# Mutating a minibinder against a FimH-like protein from Leptospira

Target, the Leptospira FimH-like protein (possibly one domain of it): MKIRKLYVCLFCFIWMLTVQIQADAPPTRFEDKLDGTVLDKRTGLIWQICAAGLGSHNGSGRSTCGMSSGNLSGNADQYHWGDALRYCNGSLAKKPPVLPAGKTWRLPNINELKSIVDRSQLNPAMDTSVLIAGGDYYWTSTTTNTNFANAWTVNFLYGSAYVTSTKDWGYYVRCVAGP

Starting binder, 66 residues: LLEKYSDVDAVLAMPPAEFLAAFRAVMEEFDRRRYAGELSPEQIQRHIKALARYASHQDKIEAAEQ

Structure prediction before any mutation:
């Protein structure tokens, strides 16, 4: 009996093992908490699924966040920087989803918001299976000491951090909590 | 402005301050034209692809903004 028959059986066995391992879905980075939030298991951060001003996630509406499927531009709210902070702190009429006790929402800093950039995709440069809104500028809480009129943003059309010229412009907001 | 900086590899080779100036110029022209409705979907896609190549050099962008 030729050694090649043994190797073919071994390859089939290895292939079936690898398929079986892959058929058990690998641990995903993001865990949907089924409450309008997602846990990023890589960072321990909790994110709003729907950008501020979009509808609540509720199972069948999750992928749209109240957006039309034929119109992906969305009507997420734009905030000047001060109100972006207030929105995430729960100080405005519209509020982010309720969190478990002991956790509070905040406007992400630049490093936190950069952590959800995914340049393997464009427009938007994020994992849209778990994070919903169009690409464009999103606020961070990070300012500069040299010009307090400016704050960092992340553009999710192409995944770039950028210092805006003024905090008075309206940009999108996605709140973060934890770890 | 995209025509002026059409050689993306040449732009990527610039020192950080010059790179940021080029990136900002392309980005601001793209935003102005996009918000004004002056760009076709195909033109928007071309701008996003070019800007994504610049964005892959985030350390240069952030160093120049510091």
């Amino acid at each position: 009996m030729k050694i090649r028959k043994l190797y073919v059986c071994l390859f089939c066995f290895i292939w079936m093992l690898t398929v079986q391992i892959q058929a058990d879905a690998p641990p995903t980075r993001f865990e949907d908490k089924l409450d309008g939030t997602v846990l990023d298991k890589r960072t321990g951060l909790i994110w709003q699924i729907c950008a501020a001003g979009l509808g609540s996630h509720n199972g069948s509406g999750r992928s749209t966040c109240g957006m039309s499927s034929g119109n992906l531009s969305g009507n997420a709210d734009q905030y000047h920087w001060g109100d972006a902070l207030r929105y995430c702190n729960g100080s405005l009429a519209k509020k982010p989803p309720v969190l478990p006790a002991g956790k509070t929402w905040r406007l992400p800093n630049i490093n936190e918001l950069k952590s959800i950039v995914d340049r393997s995709q464009l427009n938007p440069a994020m994992d849209t299976s778990v994070l919903i809104a169009g690409g464009d500028y999103y606020w961070t809480s990070t300012t500069t000491n040299t010009n307090f009129a400016n704050a960092w943003t992340v553009n999710f059309l192409y995944g770039s951090a950028y210092v805006t010229s003024t905090k008075d412009w309206g940009y999108y907001v996605r709140c973060v909590a934890g770890p | 402005l995209l025509e002026k900086y059409s050689d993306v590899d040449a732009v990527l080779a610039m020192p950080p301050a010059e790179f940021l100036a080029a990136f900002r110029a392309v980005m601001e022209e793209f935003d102005r034209r996009r918000y004004a409705g002056e760009l076709s979907p195909e033109q928007i896609q071309r701008h996003i692809k070019a800007l994504a190549r610049y964005a892959s050099h985030q350390d240069k962008i952030e160093a120049a903004e510091q």

The site lay mostly on the target's loops, with hydrophobic and aromatic surface at L122, L157, Y158 and Y162 and charges at K114, R119 and D136. The binder met it with helices 3 and 4. All structures and outcomes here were computed, and none was tested experimentally.

Each mutant was compared with the parent sequence, the best design up to that point. Residues numbered above 66 belong to the target.

## 1. F30V/L51V/E62W

What F30V/L51V/E62W did to predicted binding was reduce it sharply. Binder F30 and L51 had rested on target L157 and Y158, and E62 had formed a salt bridge with K114. The binder adopted a different pose, with V30 free, V51 against L85 and W62 against F148, A149 and K167. Smaller hydrophobes and a lost charge may both have undermined the original fit.

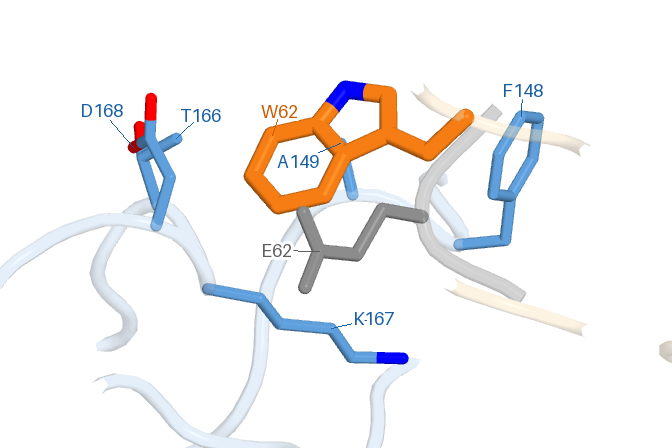
E62W near target F148, A149 and K167, with the old binder laid onto the new pose, the old side chain gray, the new one orange and target residues blue. Only one of the repeated predictions is pictured each time, with dashes for its possible hydrogen bonds; only those that persist from model to model count as bonds in the text.

## 2. D31L/Q58L/E62A

With D31L/Q58L/E62A, the modelled association deteriorated badly, and the binder could not be placed reliably. D31 had hydrogen-bonded to target Y137, Q58 to the A161 backbone, and E62 had paired with K114. Nonpolar side chains can make none of these bonds, though the costliest loss was not isolated.

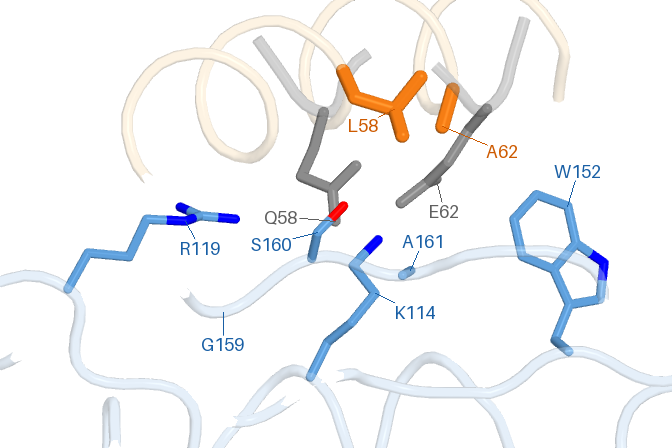
Q58L and E62A on the parent pose, near target K114, S160 and A161.

## 3. R46K

R46K on the target was predicted to be a wash. Neither side chain made lasting contact from this helix 4 position, and the charge was conserved. The starting design remained the parent sequence.

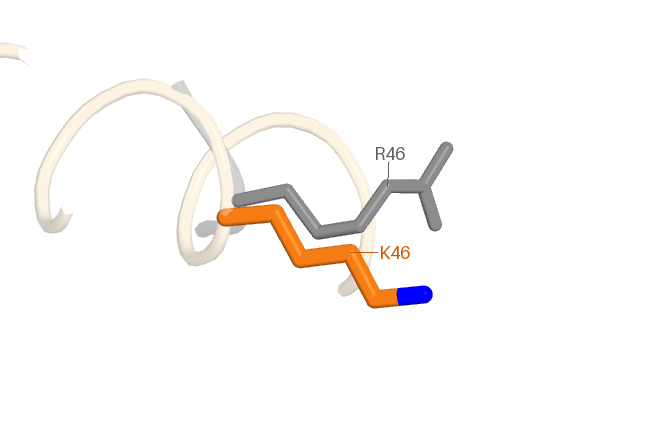
R46K, with no target residue close enough to draw.

## 4. E28L/R34Q/L51T

In silico, E28L/R34Q/L51T looked like a major downgrade, with no dependable binding mode. It removed E28's hydrogen bond to target Y162 and R34's salt bridge with D136, and put a small polar residue where L51 had covered Y158. Any of these could have contributed.

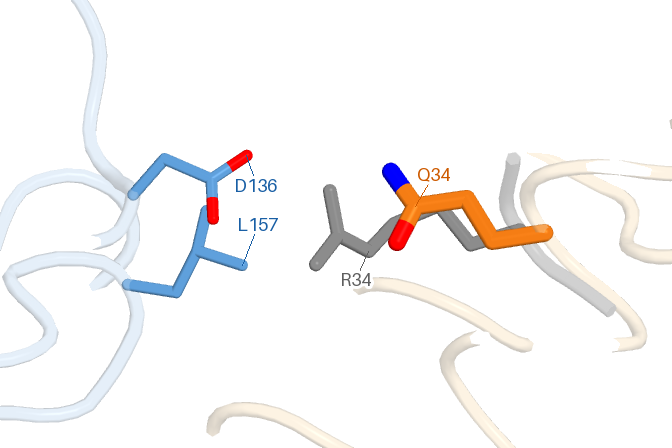
R34Q on the parent pose, near target D136 and L157.

## 5. V26S/Q43E

In a word, the prediction for V26S/Q43E was better. Neither position engaged the target before or after, so any effect was presumably indirect. Binder R24 gained a hydrogen bond to the V163 backbone, M27 reached Y158 and E28 settled against Y162, while F23, F30 and A55 lost their contacts with Y158, L157 and S160, respectively. This mutant became the parent sequence.

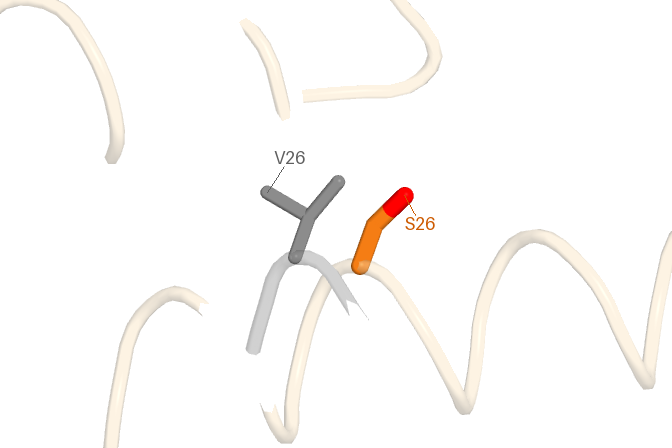
V26S, with no target residue close enough to draw.

## 6. R24K/L51A

Against the parent sequence, R24K/L51A was predicted to bind more weakly. R24 had hydrogen-bonded to target Y162 and the V163 backbone, whereas lysine, with the same charge but fewer donors, held neither. A51 still touched Y158, but F30 lost that ring, and M27 and E28 left Y162. Either mutation could have loosened helix 3.

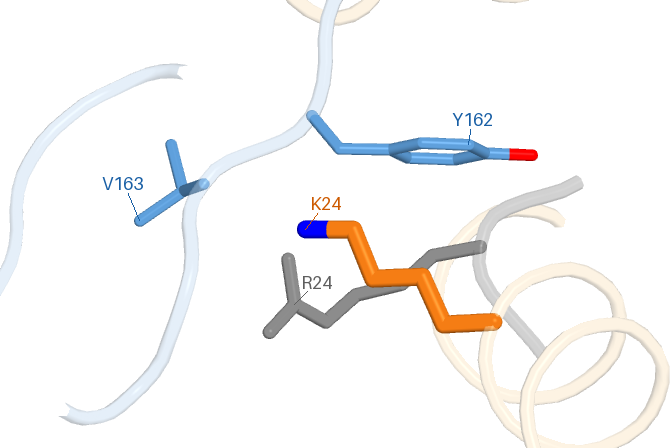
R24K near target Y162 and V163.

## 7. A50R/A52S

The effect of A50R/A52S was to lower predicted binding. Position 50 stayed clear of the target, and serine at 52 touched L122 as alanine had. Elsewhere, some contacts were gained, while the R24 bond to V163 and the E28 contact with Y162 were among those lost. Nothing at the mutated positions explained the decline.

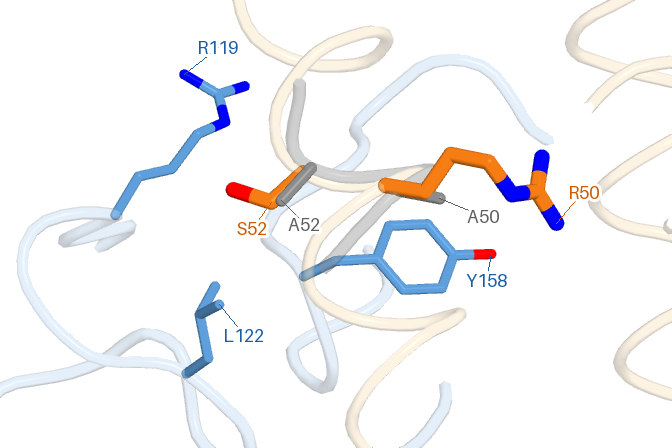
A52S and A50R, with target R119, L122 and Y158.

## 8. Q58M/D59A

With Q58M/D59A, the computed association fell away steeply, leaving the binder's position uncertain. Q58 had hydrogen-bonded to target S160 and the A161 backbone, and D59 had bridged K114 and R119. This basic patch probably needs an acidic partner, although the two losses were not separated.

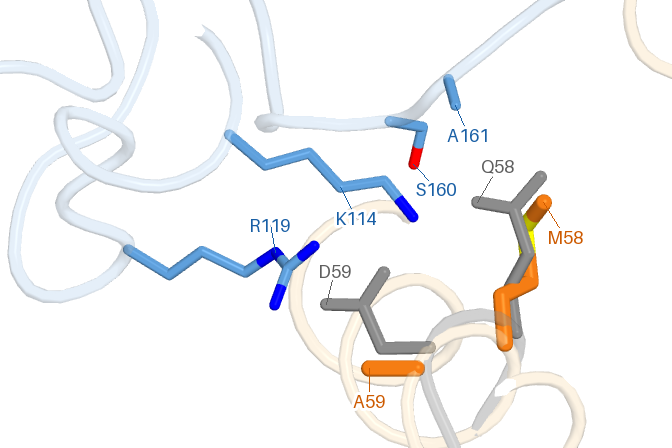
Q58M and D59A on the parent pose, near target K114, R119, S160 and A161.

## 9. I48L/E62H

For I48L/E62H, the prediction was severe impairment, without a credible docked arrangement. I48 had nestled among target L122, N123, L157 and Y158, where leucine's different branching may fit poorly. Histidine, usually neutral, would also be a weak substitute for E62 opposite K114.

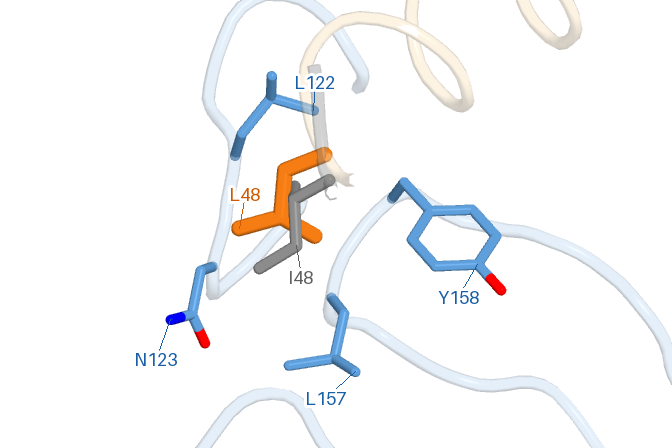
I48L on the parent pose, near target L122, N123, L157 and Y158.

## 10. M27P

Modelled alone, M27P looked like a large downgrade, and no placement was convincing. M27 had lain against target Y158 and Y162. Proline lacks both that reach and a backbone amide hydrogen, so it probably distorted helix 3 as well as removing contacts.

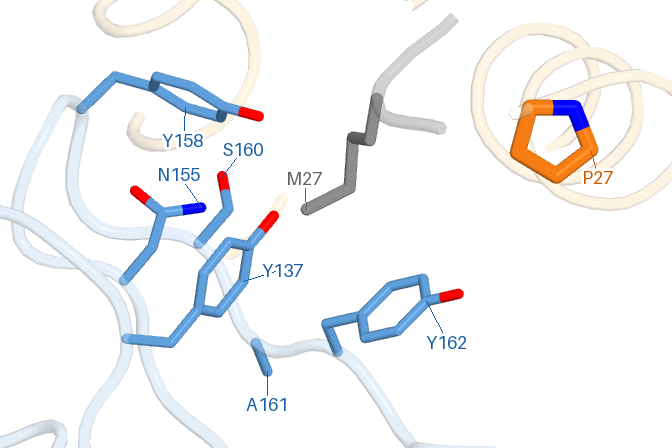
M27P on the parent pose, near target Y158 and Y162.

## 11. L1M/A52S/S56A

The computed verdict on L1M/A52S/S56A was better. Position 1 stayed off the target, 52 still met L122, and 56 still only grazed R119. Binder F23 regained Y158 and A55 regained S160, while hydrogen bonds from R24 to Y162 and Q58 to A161 disappeared. Alanine at 56 may have steadied helix 4, but no mutation was isolated, and A52S had also appeared in the weaker mutant 7. All three were carried forward.

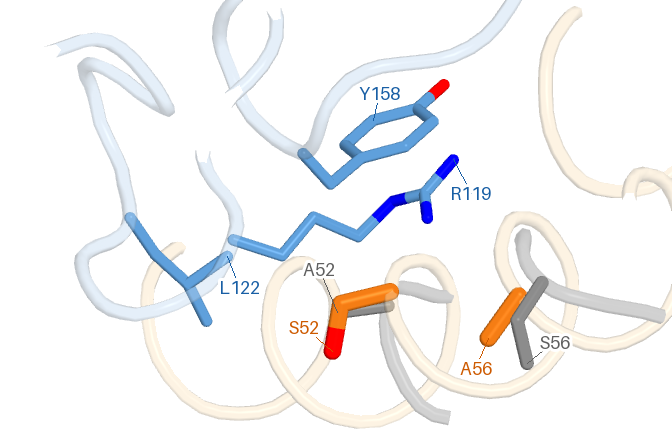
A52S and S56A near target R119, L122 and Y158.

## 12. A56Q

Compared with its parent sequence, A56Q was expected to bind less tightly. Glutamine merely brushed target R119, as alanine had, while F23 lost S160 and R24 lost its bond to V163. The longer side chain may have nudged the pose without adding an interaction.

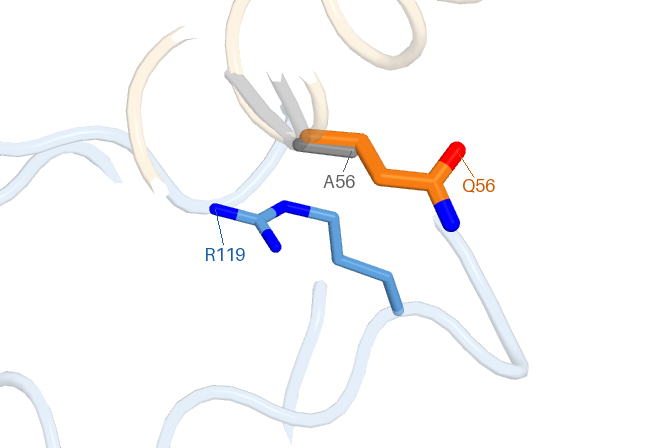
A56Q beside target R119.

## 13. R24F/E28S

What R24F/E28S did to modelled binding was cut it drastically, leaving no trustworthy complex. Both original residues had leaned on target Y162, with E28 hydrogen-bonded to it and R24 to the V163 backbone. Phenylalanine cannot donate such a bond, and serine was probably too short.

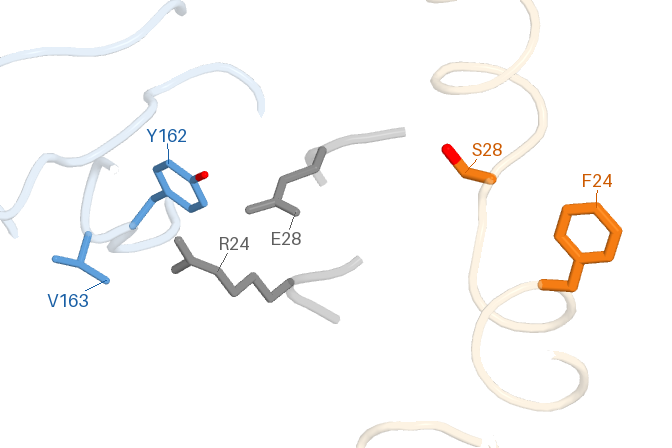
R24F and E28S on the parent pose, near target Y162 and V163.

## 14. F30L/S52A/D59L

With F30L/S52A/D59L, the predicted association worsened greatly, and the pose was unresolved. F30 had touched target Y158, S52 had touched L122, and D59 had paired with R119. Alanine at 52 had served in earlier parents, so the lost ring or charge seemed the likelier cause.

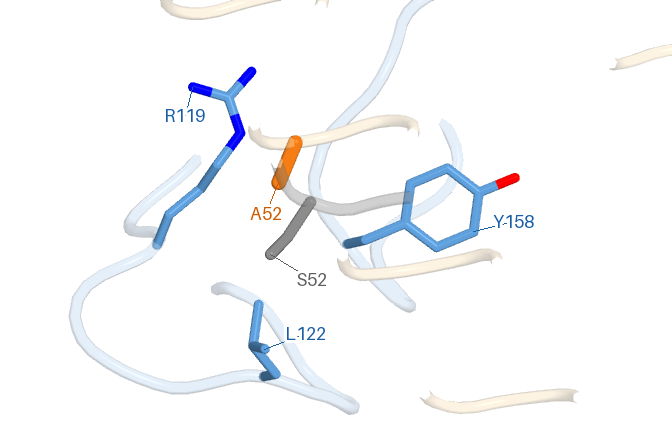
S52A on the parent pose, near target R119, L122 and Y158.

## 15. Y35K

Y35K came out of the modelling as a probable wash. Y35 had only skimmed target D136 and Y137, and lysine formed no lasting contact despite the nearby acid. R24 recovered its hydrogen bond to Y162, but the mutation was not kept.

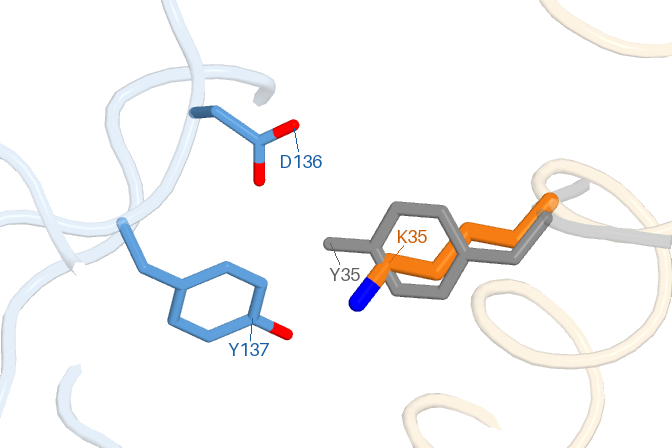
Y35K near target D136 and Y137.

## 16. A55I

Checked computationally, A55I looked like a steep downgrade, with no well-defined pose. A55 had sat against target S160 and hydrogen-bonded to R119 through a backbone group. So close an approach probably left no room for a branched side chain.

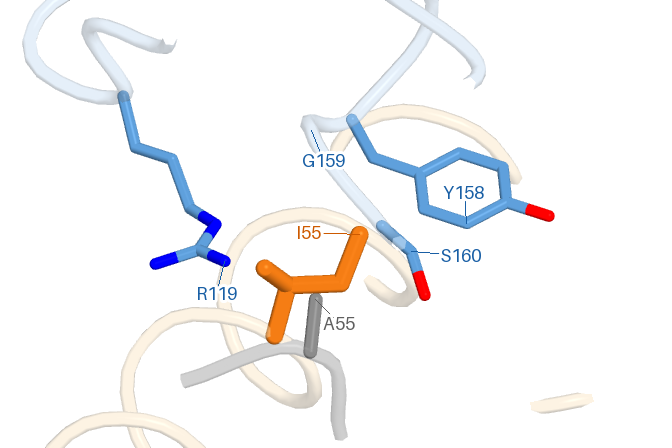
A55I on the parent pose, near target R119, Y158, G159 and S160.

## 17. F23A

In one word, the prediction for F23A was neutral. The ring's contacts with target Y158 and S160 vanished, but binder S52 and M27 picked up those residues. Q58 gained Y162 as R24 and M27 left it. The phenylalanine appeared dispensable, though the parent sequence was retained.

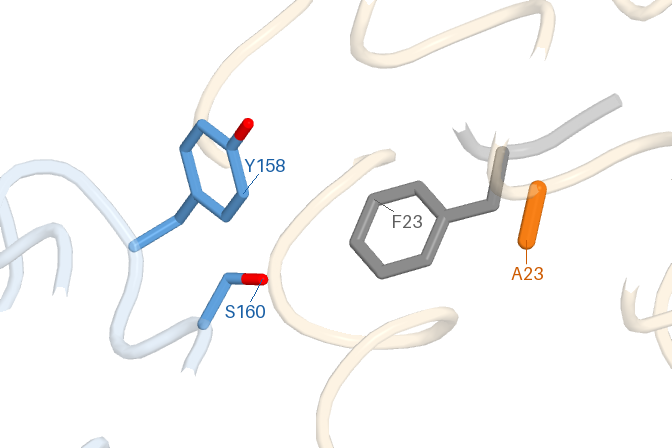
F23A near target Y158 and S160.

## 18. F23N

Set against the parent sequence, F23N was predicted to bind more tightly, and it was kept. Asparagine also gave up target Y158 and S160. Binder S52 again gained Y158, and Q58 lost its hydrogen bond to S160. These contacts did not explain why asparagine outperformed alanine.

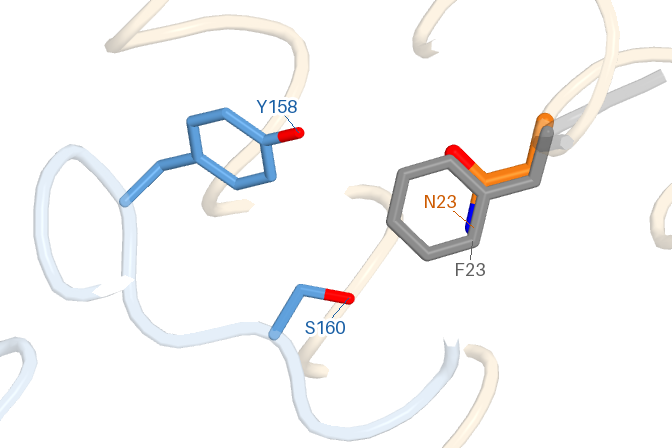
F23N near target Y158 and S160.

## The resulting design

Mutant 18 was the best overall, with a confidently modelled interface and predicted binding far better than the start. It carried L1M/F23N/V26S/Q43E/A52S/S56A.

Final binder: MLEKYSDVDAVLAMPPAEFLAANRASMEEFDRRRYAGELSPEEIQRHIKALSRYAAHQDKIEAAEQ

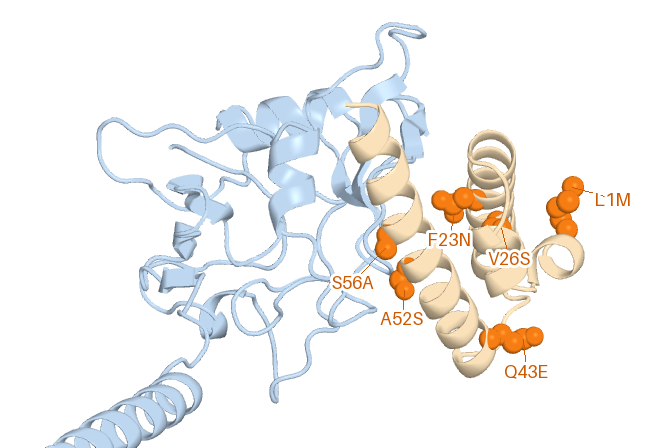
The final complex, with the target pale blue, the binder pale orange and side chains that differ from the start as orange spheres.

## What the target wants

The predictions favored hydrophobic cover for target Y158, supplied by binder M27, F30, I48 and L51, with I48 also reaching L122, N123 and L157. Small residues suited the close approaches, S52 at L122 and Y158, and A55 at S160.

Around that center, they favored matched polar partners: D31 for target Y137, R34 for D136, and acidic D59 for K114 and R119. Target Y162 finally lay against Q58, D59 and E62. Most of these preferences rested on combined mutations, so individual contributions remained uncertain.

The predictions argued against proline at binder position 27, bulk at 55, glutamine at 56, and stripping several polar contacts together. Position 23 did not need a ring and did best with asparagine, while 35 and 46 tolerated lysine. The gains all left the main hydrophobic and charged residues at the center of the final interface unchanged.